# A nanobody against an HTH HARE-type domain

An isoleucine just short of the C-terminus stands out in this site, a greasy side chain on a loop beside otherwise rather polar helical surface. The target is an HTH HARE-type domain-containing protein from the Bacteroidota/Chlorobiota group, and the binder is a nanobody. All structures and effects here are computed predictions of the interface, not measurements.

Target: MKDTKIQTLHPDADKINKLISLEKYEVIRSAILDILQKGPLSHTDLMEAIHQHIHGHFSGNAQWYGETVKLDLEARNVIQRSKAKPPLYSLVSIG

Starting nanobody: QVQLVESGGGLVQAGGSLRLSCAASGYDFDDYIIGWFRQAPGKEREGVAAMDLGGFLRLYADSVKGRFTISRDKGKNTVYLQMDSLKPEDTATYYCAARDMLGPTPRYDQWGQGTQVTVSS

The two are predicted to dock like this:
């Protein structure tokens, strides 16, 4: 199914995130997981890292999709946001 | 629907190695995180290592970093925990568990029965 969509989630229960291509979701999810393996990043640094990670191999706005998938992964407790200033995003620990 | 079966536990001397296997049956696990947890008598269960089945995520507890390696066999839906330089403190029942990244609950809710690892001094 080439045009499959996924309804992404938002960590705030009263907000609705974007409906996007499953293929694009998976590319960006893979990038976020790879990037955050190396340590926590602020939102701005994460968006830049995604852009560099998918360099020339992604049809779409990397920052827009990056934010959309970041929110989804936060809502699914795959990544977490720190209380620091600015907030840092990291992979949820196993224990 | 997911069934997890651990194997490979046993008795080993300190400094030795074991490889645990977690055989998963049921659905394709591409959207799952598989984790290894352990519990020693009288202690709370703790996370040891985890990976997503797509291969983009690998996590380790600080107490095992550099000694344990999580991996998968892409052809067999099997996740391994290679445990090297074992210490008596690693003695525990080891469990594998699964969490669906796309599911409604953000926690490990499928668990194996456990395999015993005993490290003698």
């Amino acid at each position: 199914m080439k045009d499959t969509k996924i309804q992404t989630l938002h960590p705030d229960a009263d907000k609705i995130n974007k409906l996007i291509s499953l293929e694009k979701y998976e590319v960006i999810r893979s990038a976020i997981l790879d990037i955050l393996q190396k340590g926590p990043l602020s939102h701005t640094d994460l968006m830049e890292a995604i852009h560099q990670h998918i360099h020339g191999h992604f049809s779409g706005n990397a920052q827009w999709y990056g934010e959309t998938v970041k929110l989804d992964l936060e809502a699914r407790n795959v990544i977490q946001r720190s209380k620091a200033k600015p907030p840092l995003y990291s992979l949820v620990s196993i224990g | 629907q997911v069934q997890l079966v651990e194997s490979g536990g046993g008795l080993v001397q300190a400094g030795g190695s074991l490889r645990l296997s977690c055989a998963a049956s049921g659905y394709d696990f591409d959207d799952y995180i598989i984790g290894w947890f352990r519990q020693a008598p009288g202690k709370e269960r703790e996370g040891v290592a985890a990976m997503d089945l797509g291969g983009f995520l690998r996590l380790y507890a600080d107490s095992v970093k550099g000694r344990f390696t999580i991996s998968r066999d892409k052809g067999k839906n099997t996740v391994y925990l290679q445990m090297d330089s074992l210490k008596p403190e690693d003695t525990a029942t080891y469990y594998c568990a699964a969490r669906d990244m796309l599911g409604p609950t953000p926690r490990y809710d499928q668990w194996g029965q456990g395999t015993q690892v005993t490290v003698s001094s």

Numbering is sequential along each chain, with no antibody scheme. Mutations are always in the nanobody, and target residues are marked as such. Each step modifies the current lead, initially the starting design.

## CDR2 and CDR3 across the target's face

Q: What does R58T do in CDR2?

A: Predicted binding is about the same, so the lead stays. Both residues hydrogen-bond to target Q37 through their backbone, which suggests the side chain matters little. Elsewhere, M101 gains a backbone hydrogen bond to target R76, while L102 stops packing against it.

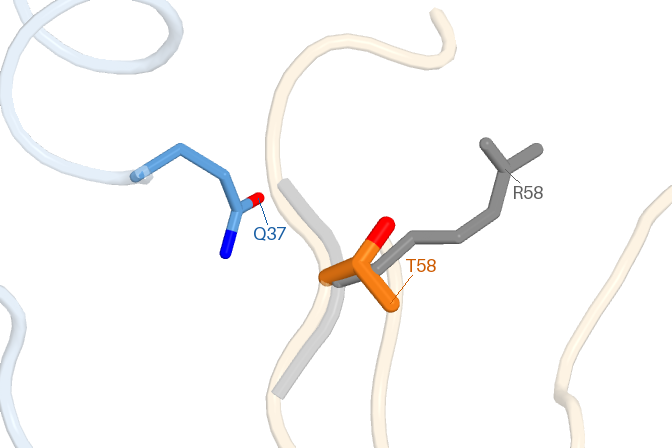
R58T near target Q37, with the old side chain gray, the new one orange and target residues blue. Each close-up shows one of several predicted models, with close polar atoms joined by dashes; the text counts only contacts that most of the models share.

Q: How do F56N and R58G fare together in CDR2?

A: The variant is predicted to bind far more weakly and is dropped. F56 lies against target S30, L33 and D34, and R58 bonds to target Q37, but the variant has no reliable placement. Lost ring contact or glycine's flexibility could be responsible.

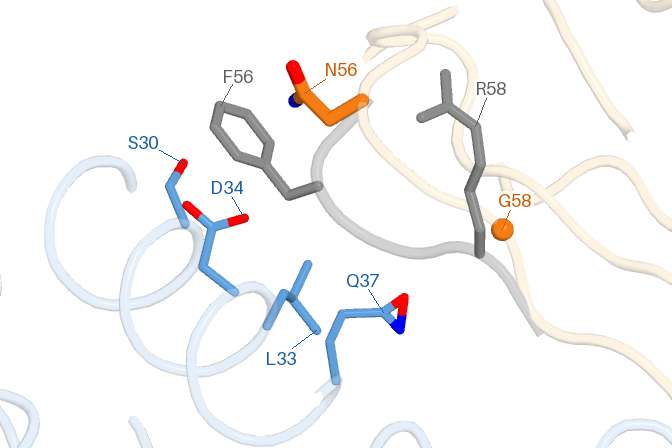
F56N and R58G overlaid on the earlier pose, with target S30, L33, D34 and Q37.

Q: What follows from L57I in CDR2 with R99E in CDR3?

A: The predicted effect is strongly negative. L57 rests on target L91, and R99 hydrogen-bonds to the backbone of target R76 and N77. Isoleucine branches closer to the main chain, and glutamate cannot donate to backbone carbonyls. Either may explain why the docking becomes uncertain.

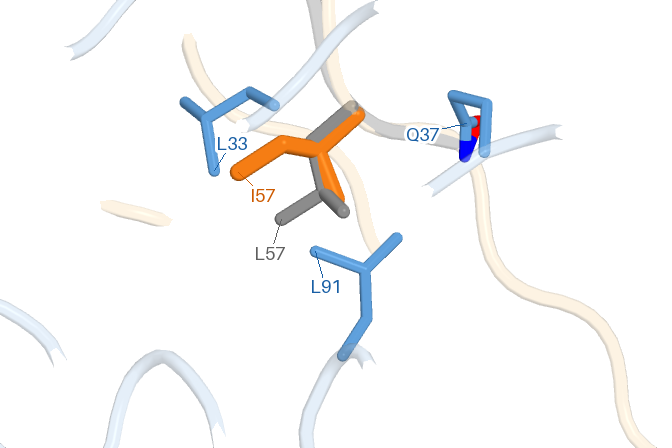
L57I overlaid on the earlier pose, with target L33, Q37 and L91.

Q: What about L57T with M101E in CDR3?

A: This pair comes out far behind in the prediction. L57 and M101 cover target L91 and V78, respectively. Polar replacements plausibly suit these hydrophobic partners poorly, though no dependable complex emerges to show it.

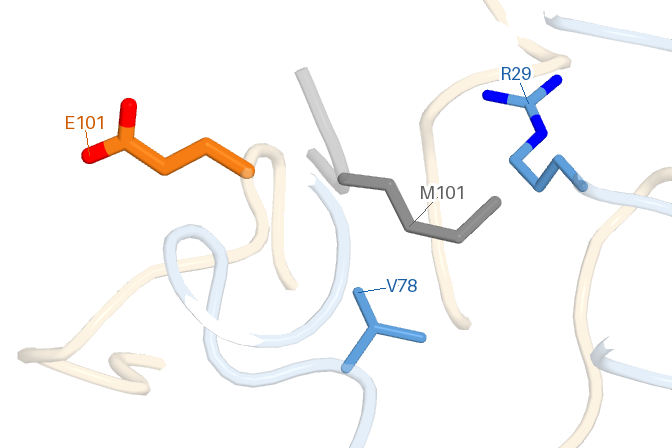
M101E overlaid on the earlier pose, with target R29 and V78.

Q: How does F56L combine with R99K?

A: The result is a much poorer predicted binder, with no clear binding geometry. Both changes look conservative, but leucine lacks the flat ring that meets the target helix, and lysine lacks the branched donor group that reaches the backbone of target R76 and N77. Their effects cannot be separated.

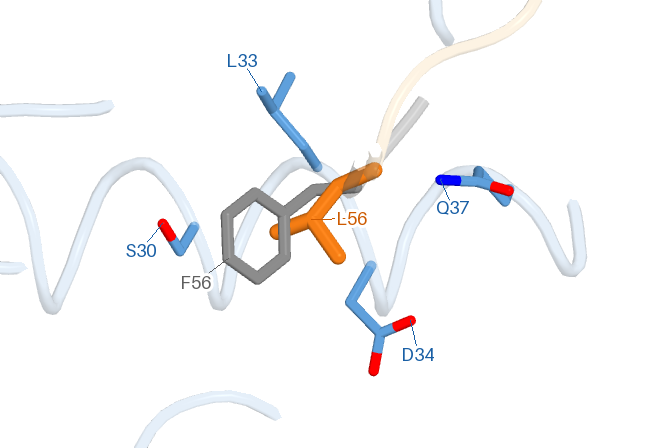
F56L beside target S30, L33, D34 and Q37.

## CDR1 and the neighboring loops

Q: What happens with D31A in CDR1 and F56S?

A: The variant is predicted to bind more tightly and becomes the current lead. D31 forms a salt bridge with target R29 but sits near the like charge of target E26. Alanine gives up both and only grazes target R29. S56 keeps contact with target L33, and L57 now reaches that residue too. Less repulsion or a closer fit of CDR2 may contribute, but neither mutation is tested alone.

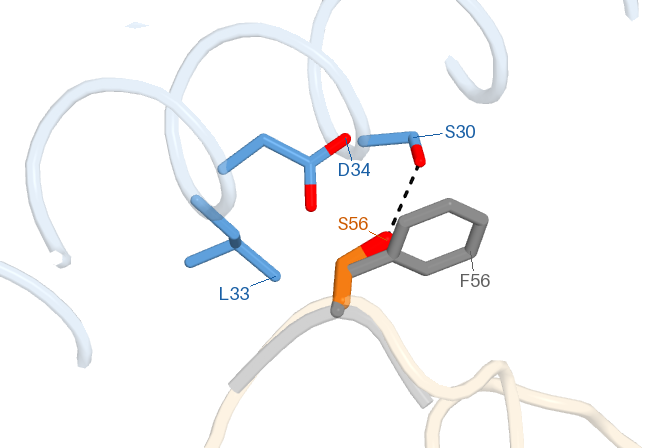
F56S beside target S30, L33 and D34.

Q: What is the effect of D52S in CDR2 with L102Y in CDR3?

A: It is computed to be highly unfavorable, and the nanobody finds no convincing position. D52 only brushes target L33, whereas L102 nestles against target Y25 and R76 and makes a backbone hydrogen bond to the latter. Tyrosine may be too bulky there, though D52S could share the blame.

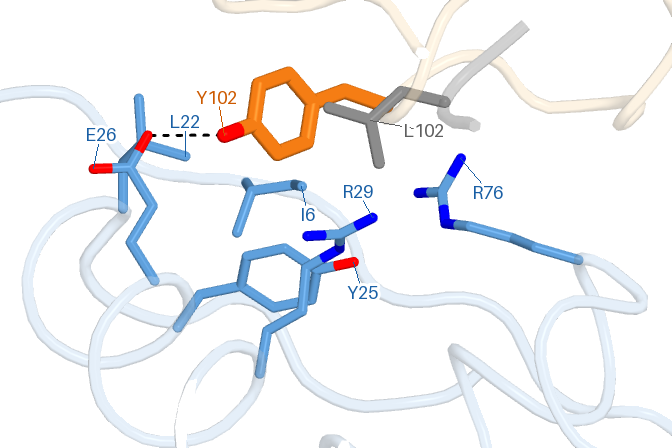
L102Y among target I6, L22, Y25, E26, R29 and R76.

Q: What does F29S do in CDR1?

A: It comes out ahead in the prediction and is carried forward. Neither residue touches the target consistently, so the contacts do not explain the gain. An indirect effect on loop shape is possible.

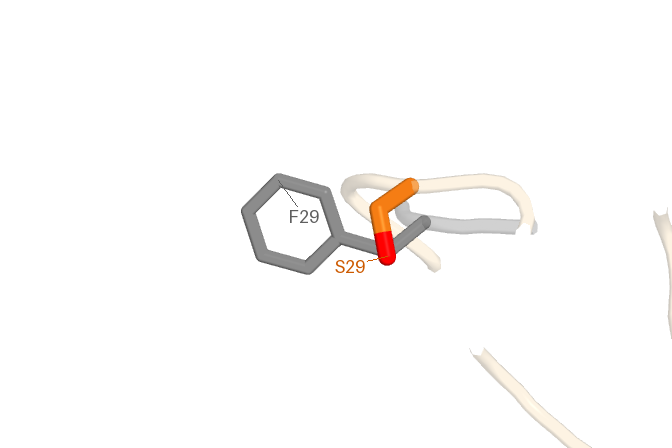
F29S, with no target residue close enough to draw.

Q: How do L59Y in CDR2 and R99D fare?

A: Predicted binding is far weaker. In the lead, L59 lies across target L91 and I94, and R99 bonds to the backbone of target R76. Tyrosine may crowd the hydrophobic patch, and aspartate is short and cannot donate that bond. The variant's placement is too uncertain to tell.

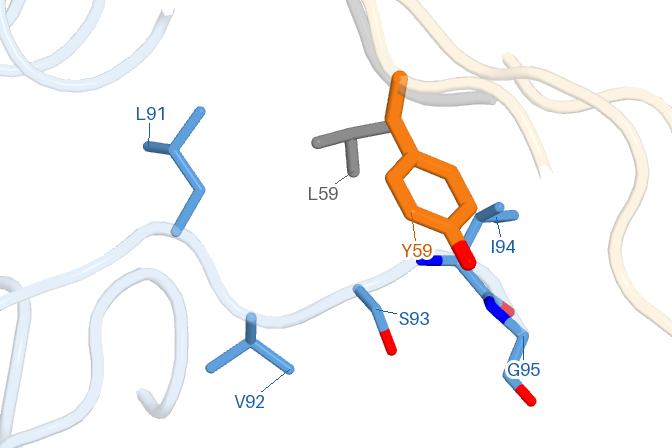
L59Y overlaid on the earlier pose, with target L91, V92, S93, I94 and G95.

Q: What comes of D52N and G54N, both in CDR2?

A: This is a better predicted binder, and it takes over as the current lead. N52 still only skims target L33, while N54 adds a hydrogen bond to target S30 where glycine had no steady contact. S56 trades its contact with target L33 and its earlier bond to target D34 for a backbone-to-backbone bond with that aspartate and a backbone bond to target Q37. L102 loses its backbone bond to target R76. The new bonds plausibly outweigh the losses, and removing a negative charge may also help.

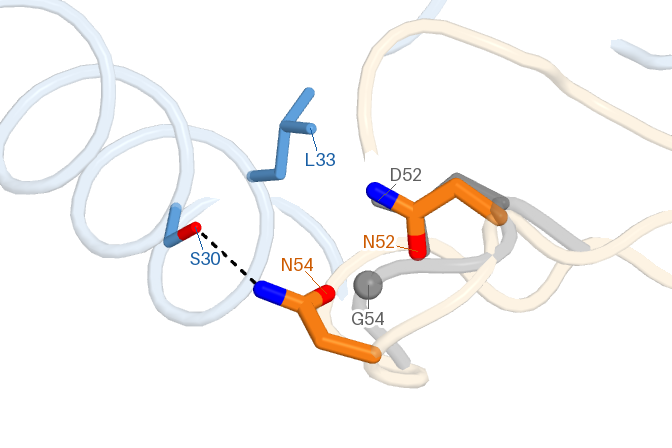
D52N and G54N beside target S30 and L33.

## The hydrophobic contacts and their rim

Q: What does L102R do in CDR3?

A: The predicted effect is strongly negative, leaving no trustworthy complex. Leucine fits against target Y25 and R76. Arginine brings extra length and a positive charge next to a target arginine, so the spot probably prefers a compact hydrophobic group.

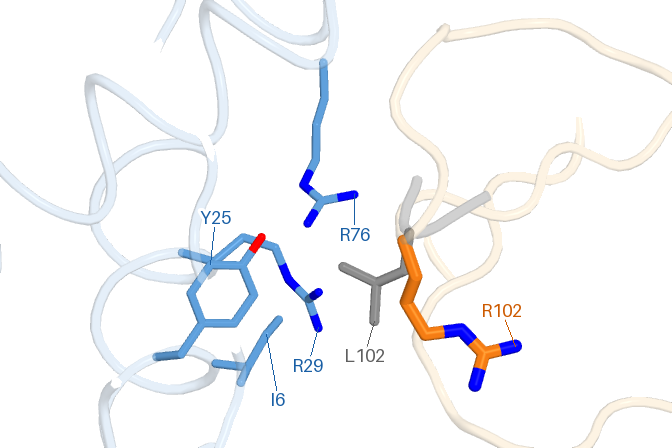
L102R overlaid on the earlier pose, with target I6, Y25, R29 and R76.

Q: How does N54G with R58K compare?

A: It is predicted to bind more weakly. K58 keeps the backbone bond to target Q37 and L102 regains its bond to target R76, but G54 loses the one to target S30. Since position 58 tolerates threonine, losing the asparagine is the likelier cause.

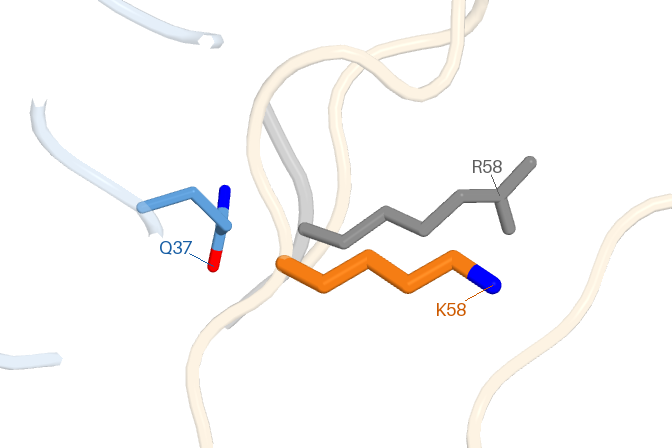
R58K beside target Q37.

Q: What about A31I in CDR1 with A50L in CDR2?

A: The pair falls far behind in the prediction and does not dock convincingly. A31 lightly touches target R29, and A50 sits against target I94. Either larger side chain might push the partners apart.

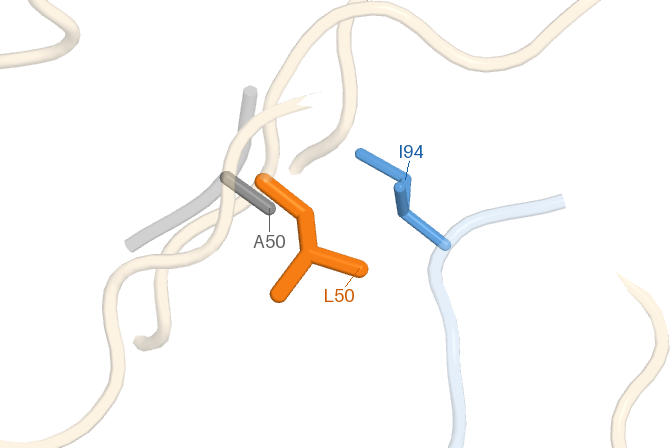
A50L beside target I94.

Q: What does G103F do in CDR3?

A: It is computed to be unfavorable. Like glycine, the ring hardly meets target R76. L102 and P104 gain backbone bonds to target R76 and N77, respectively, but Y108 loses contact with target I94. The loop seems to shift at the expense of hydrophobic packing.

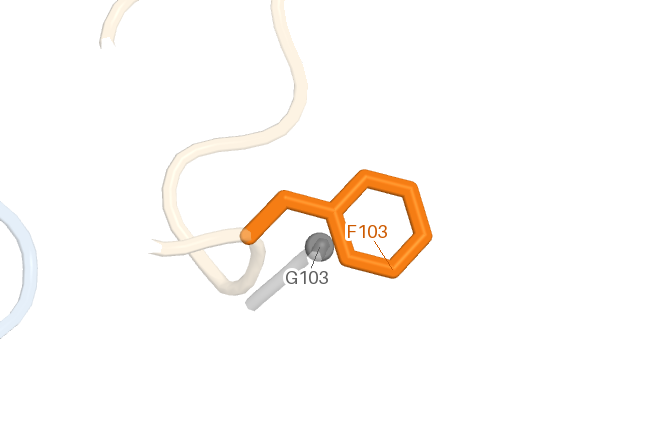
G103F, with no target residue near enough to draw.

Q: How does A31M fare by itself?

A: It gives a much poorer predicted binder, with no settled position. Alanine makes only glancing contact with target R29. The starting aspartate also allows docking here, so the difficulty may be a larger hydrophobic group on this charged edge.

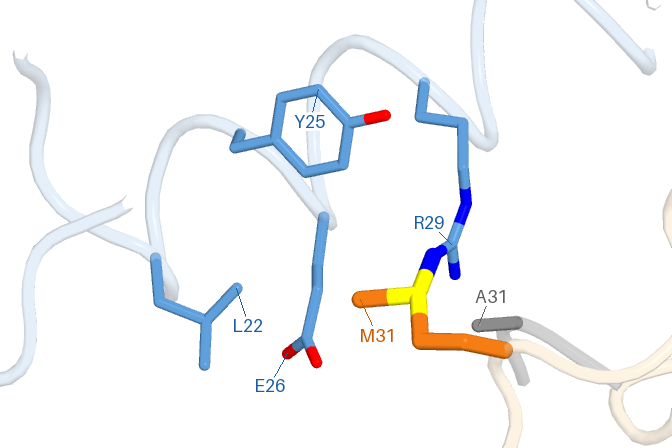
A31M near target L22, Y25, E26 and R29.

## CDR2 along the target helix

Q: What follows from N54Y and L57V?

A: The variant is predicted to bind much more weakly, and its geometry is unresolved. Tyrosine may be too large to reproduce the bond from N54 to target S30, and valine too short to span target L33 and L91 as leucine does.

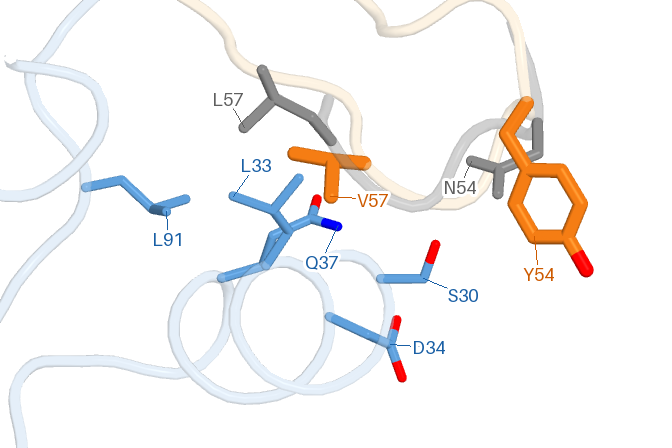
N54Y and L57V overlaid on the earlier pose, with target S30, L33, D34, Q37 and L91.

Q: What happens when S56F accompanies L102E?

A: The predicted effect is heavily negative, and the nanobody docks differently. S56 touches target S30 and makes backbone bonds to target D34 and Q37. F56 instead lies against target R76, with a backbone bond to target R29. E102 has no lasting contact where leucine meets target Y25 and R76. Both changes may help dislodge the original arrangement.

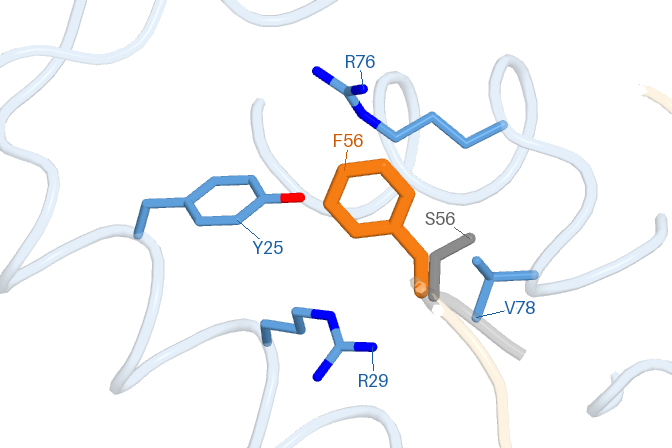
S56F with the old binder overlaid on the new pose, near target Y25, R29, R76 and V78.

Q: What does L57Q do alone?

A: It is computed to be very unfavorable, with no reliable docking. A polar amide replaces the leucine that bridges target L33 and L91. Isoleucine, threonine and valine also fare badly, although only in pairs, so both leucine's shape and its hydrophobicity probably matter.

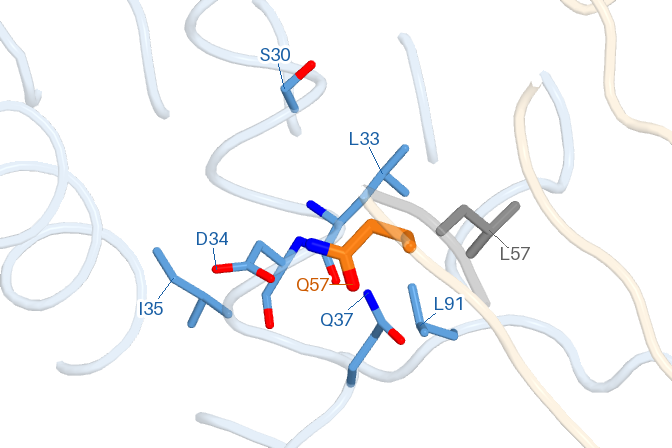
L57Q overlaid on the earlier pose, with target S30, L33, D34, I35, Q37 and L91.

Q: How do N54G and S56F fare together?

A: They come out far behind in the prediction. G54 loses the bond to target S30. F56 covers target S30, L33 and D34 but lacks serine's backbone bonds to target D34 and Q37, and L102 regaining its bond to target R76 does not compensate. The drop exceeds that of N54G with R58K, suggesting that the ring adds a cost of its own.

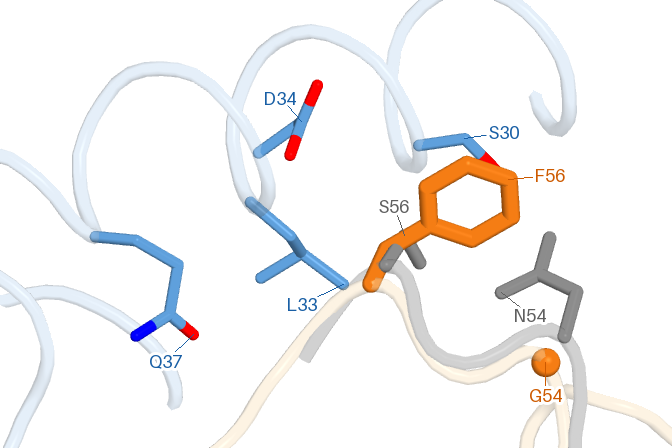
N54G and S56F beside target S30, L33, D34 and Q37.

## The whole interface

The best design carries F29S, D31A, D52N, G54N and F56S. It is predicted to bind far more tightly than the start, with a confidently modelled interface.

Final nanobody: QVQLVESGGGLVQAGGSLRLSCAASGYDSDAYIIGWFRQAPGKEREGVAAMNLNGSLRLYADSVKGRFTISRDKGKNTVYLQMDSLKPEDTATYYCAARDMLGPTPRYDQWGQGTQVTVSS

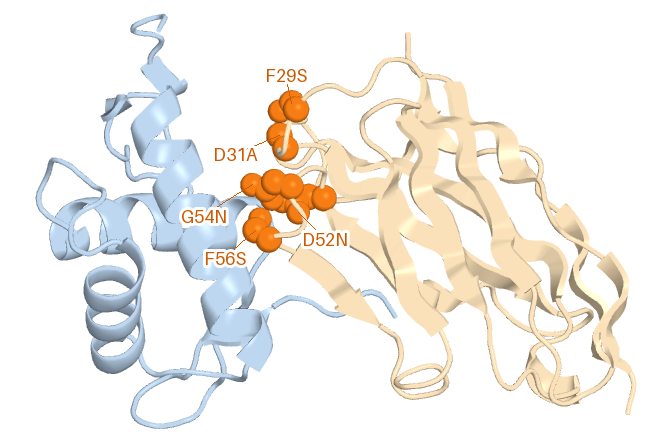
The final complex, with the target pale blue, the nanobody pale orange and the changed side chains as orange spheres.

The predictions favor closely fitted hydrophobic contacts: L57 on target L33 and L91, L59 on target L91 and I94, and F37, A50 and Y108 around target I94. In CDR3, they favor keeping M101 on target R29 and V78, L102 on target Y25 and R76, and P106 on target N77, with R99 bonding to the backbone of target R76 and N77.

Along the target helix they favor modest polar residues: N54 bonding to target S30, and S56 with backbone bonds to target D34 and Q37. Position 58 works through its backbone and accepts arginine or threonine. The favored design also has serine at 29, alanine at 31 and asparagine at 52.

Single mutations argue against a long hydrophobic side chain at 31, a polar one at 57, arginine at 102 and phenylalanine at 103. Replacing R99, L59 or M101, or enlarging A50, also looks risky, though that evidence comes only from paired mutations.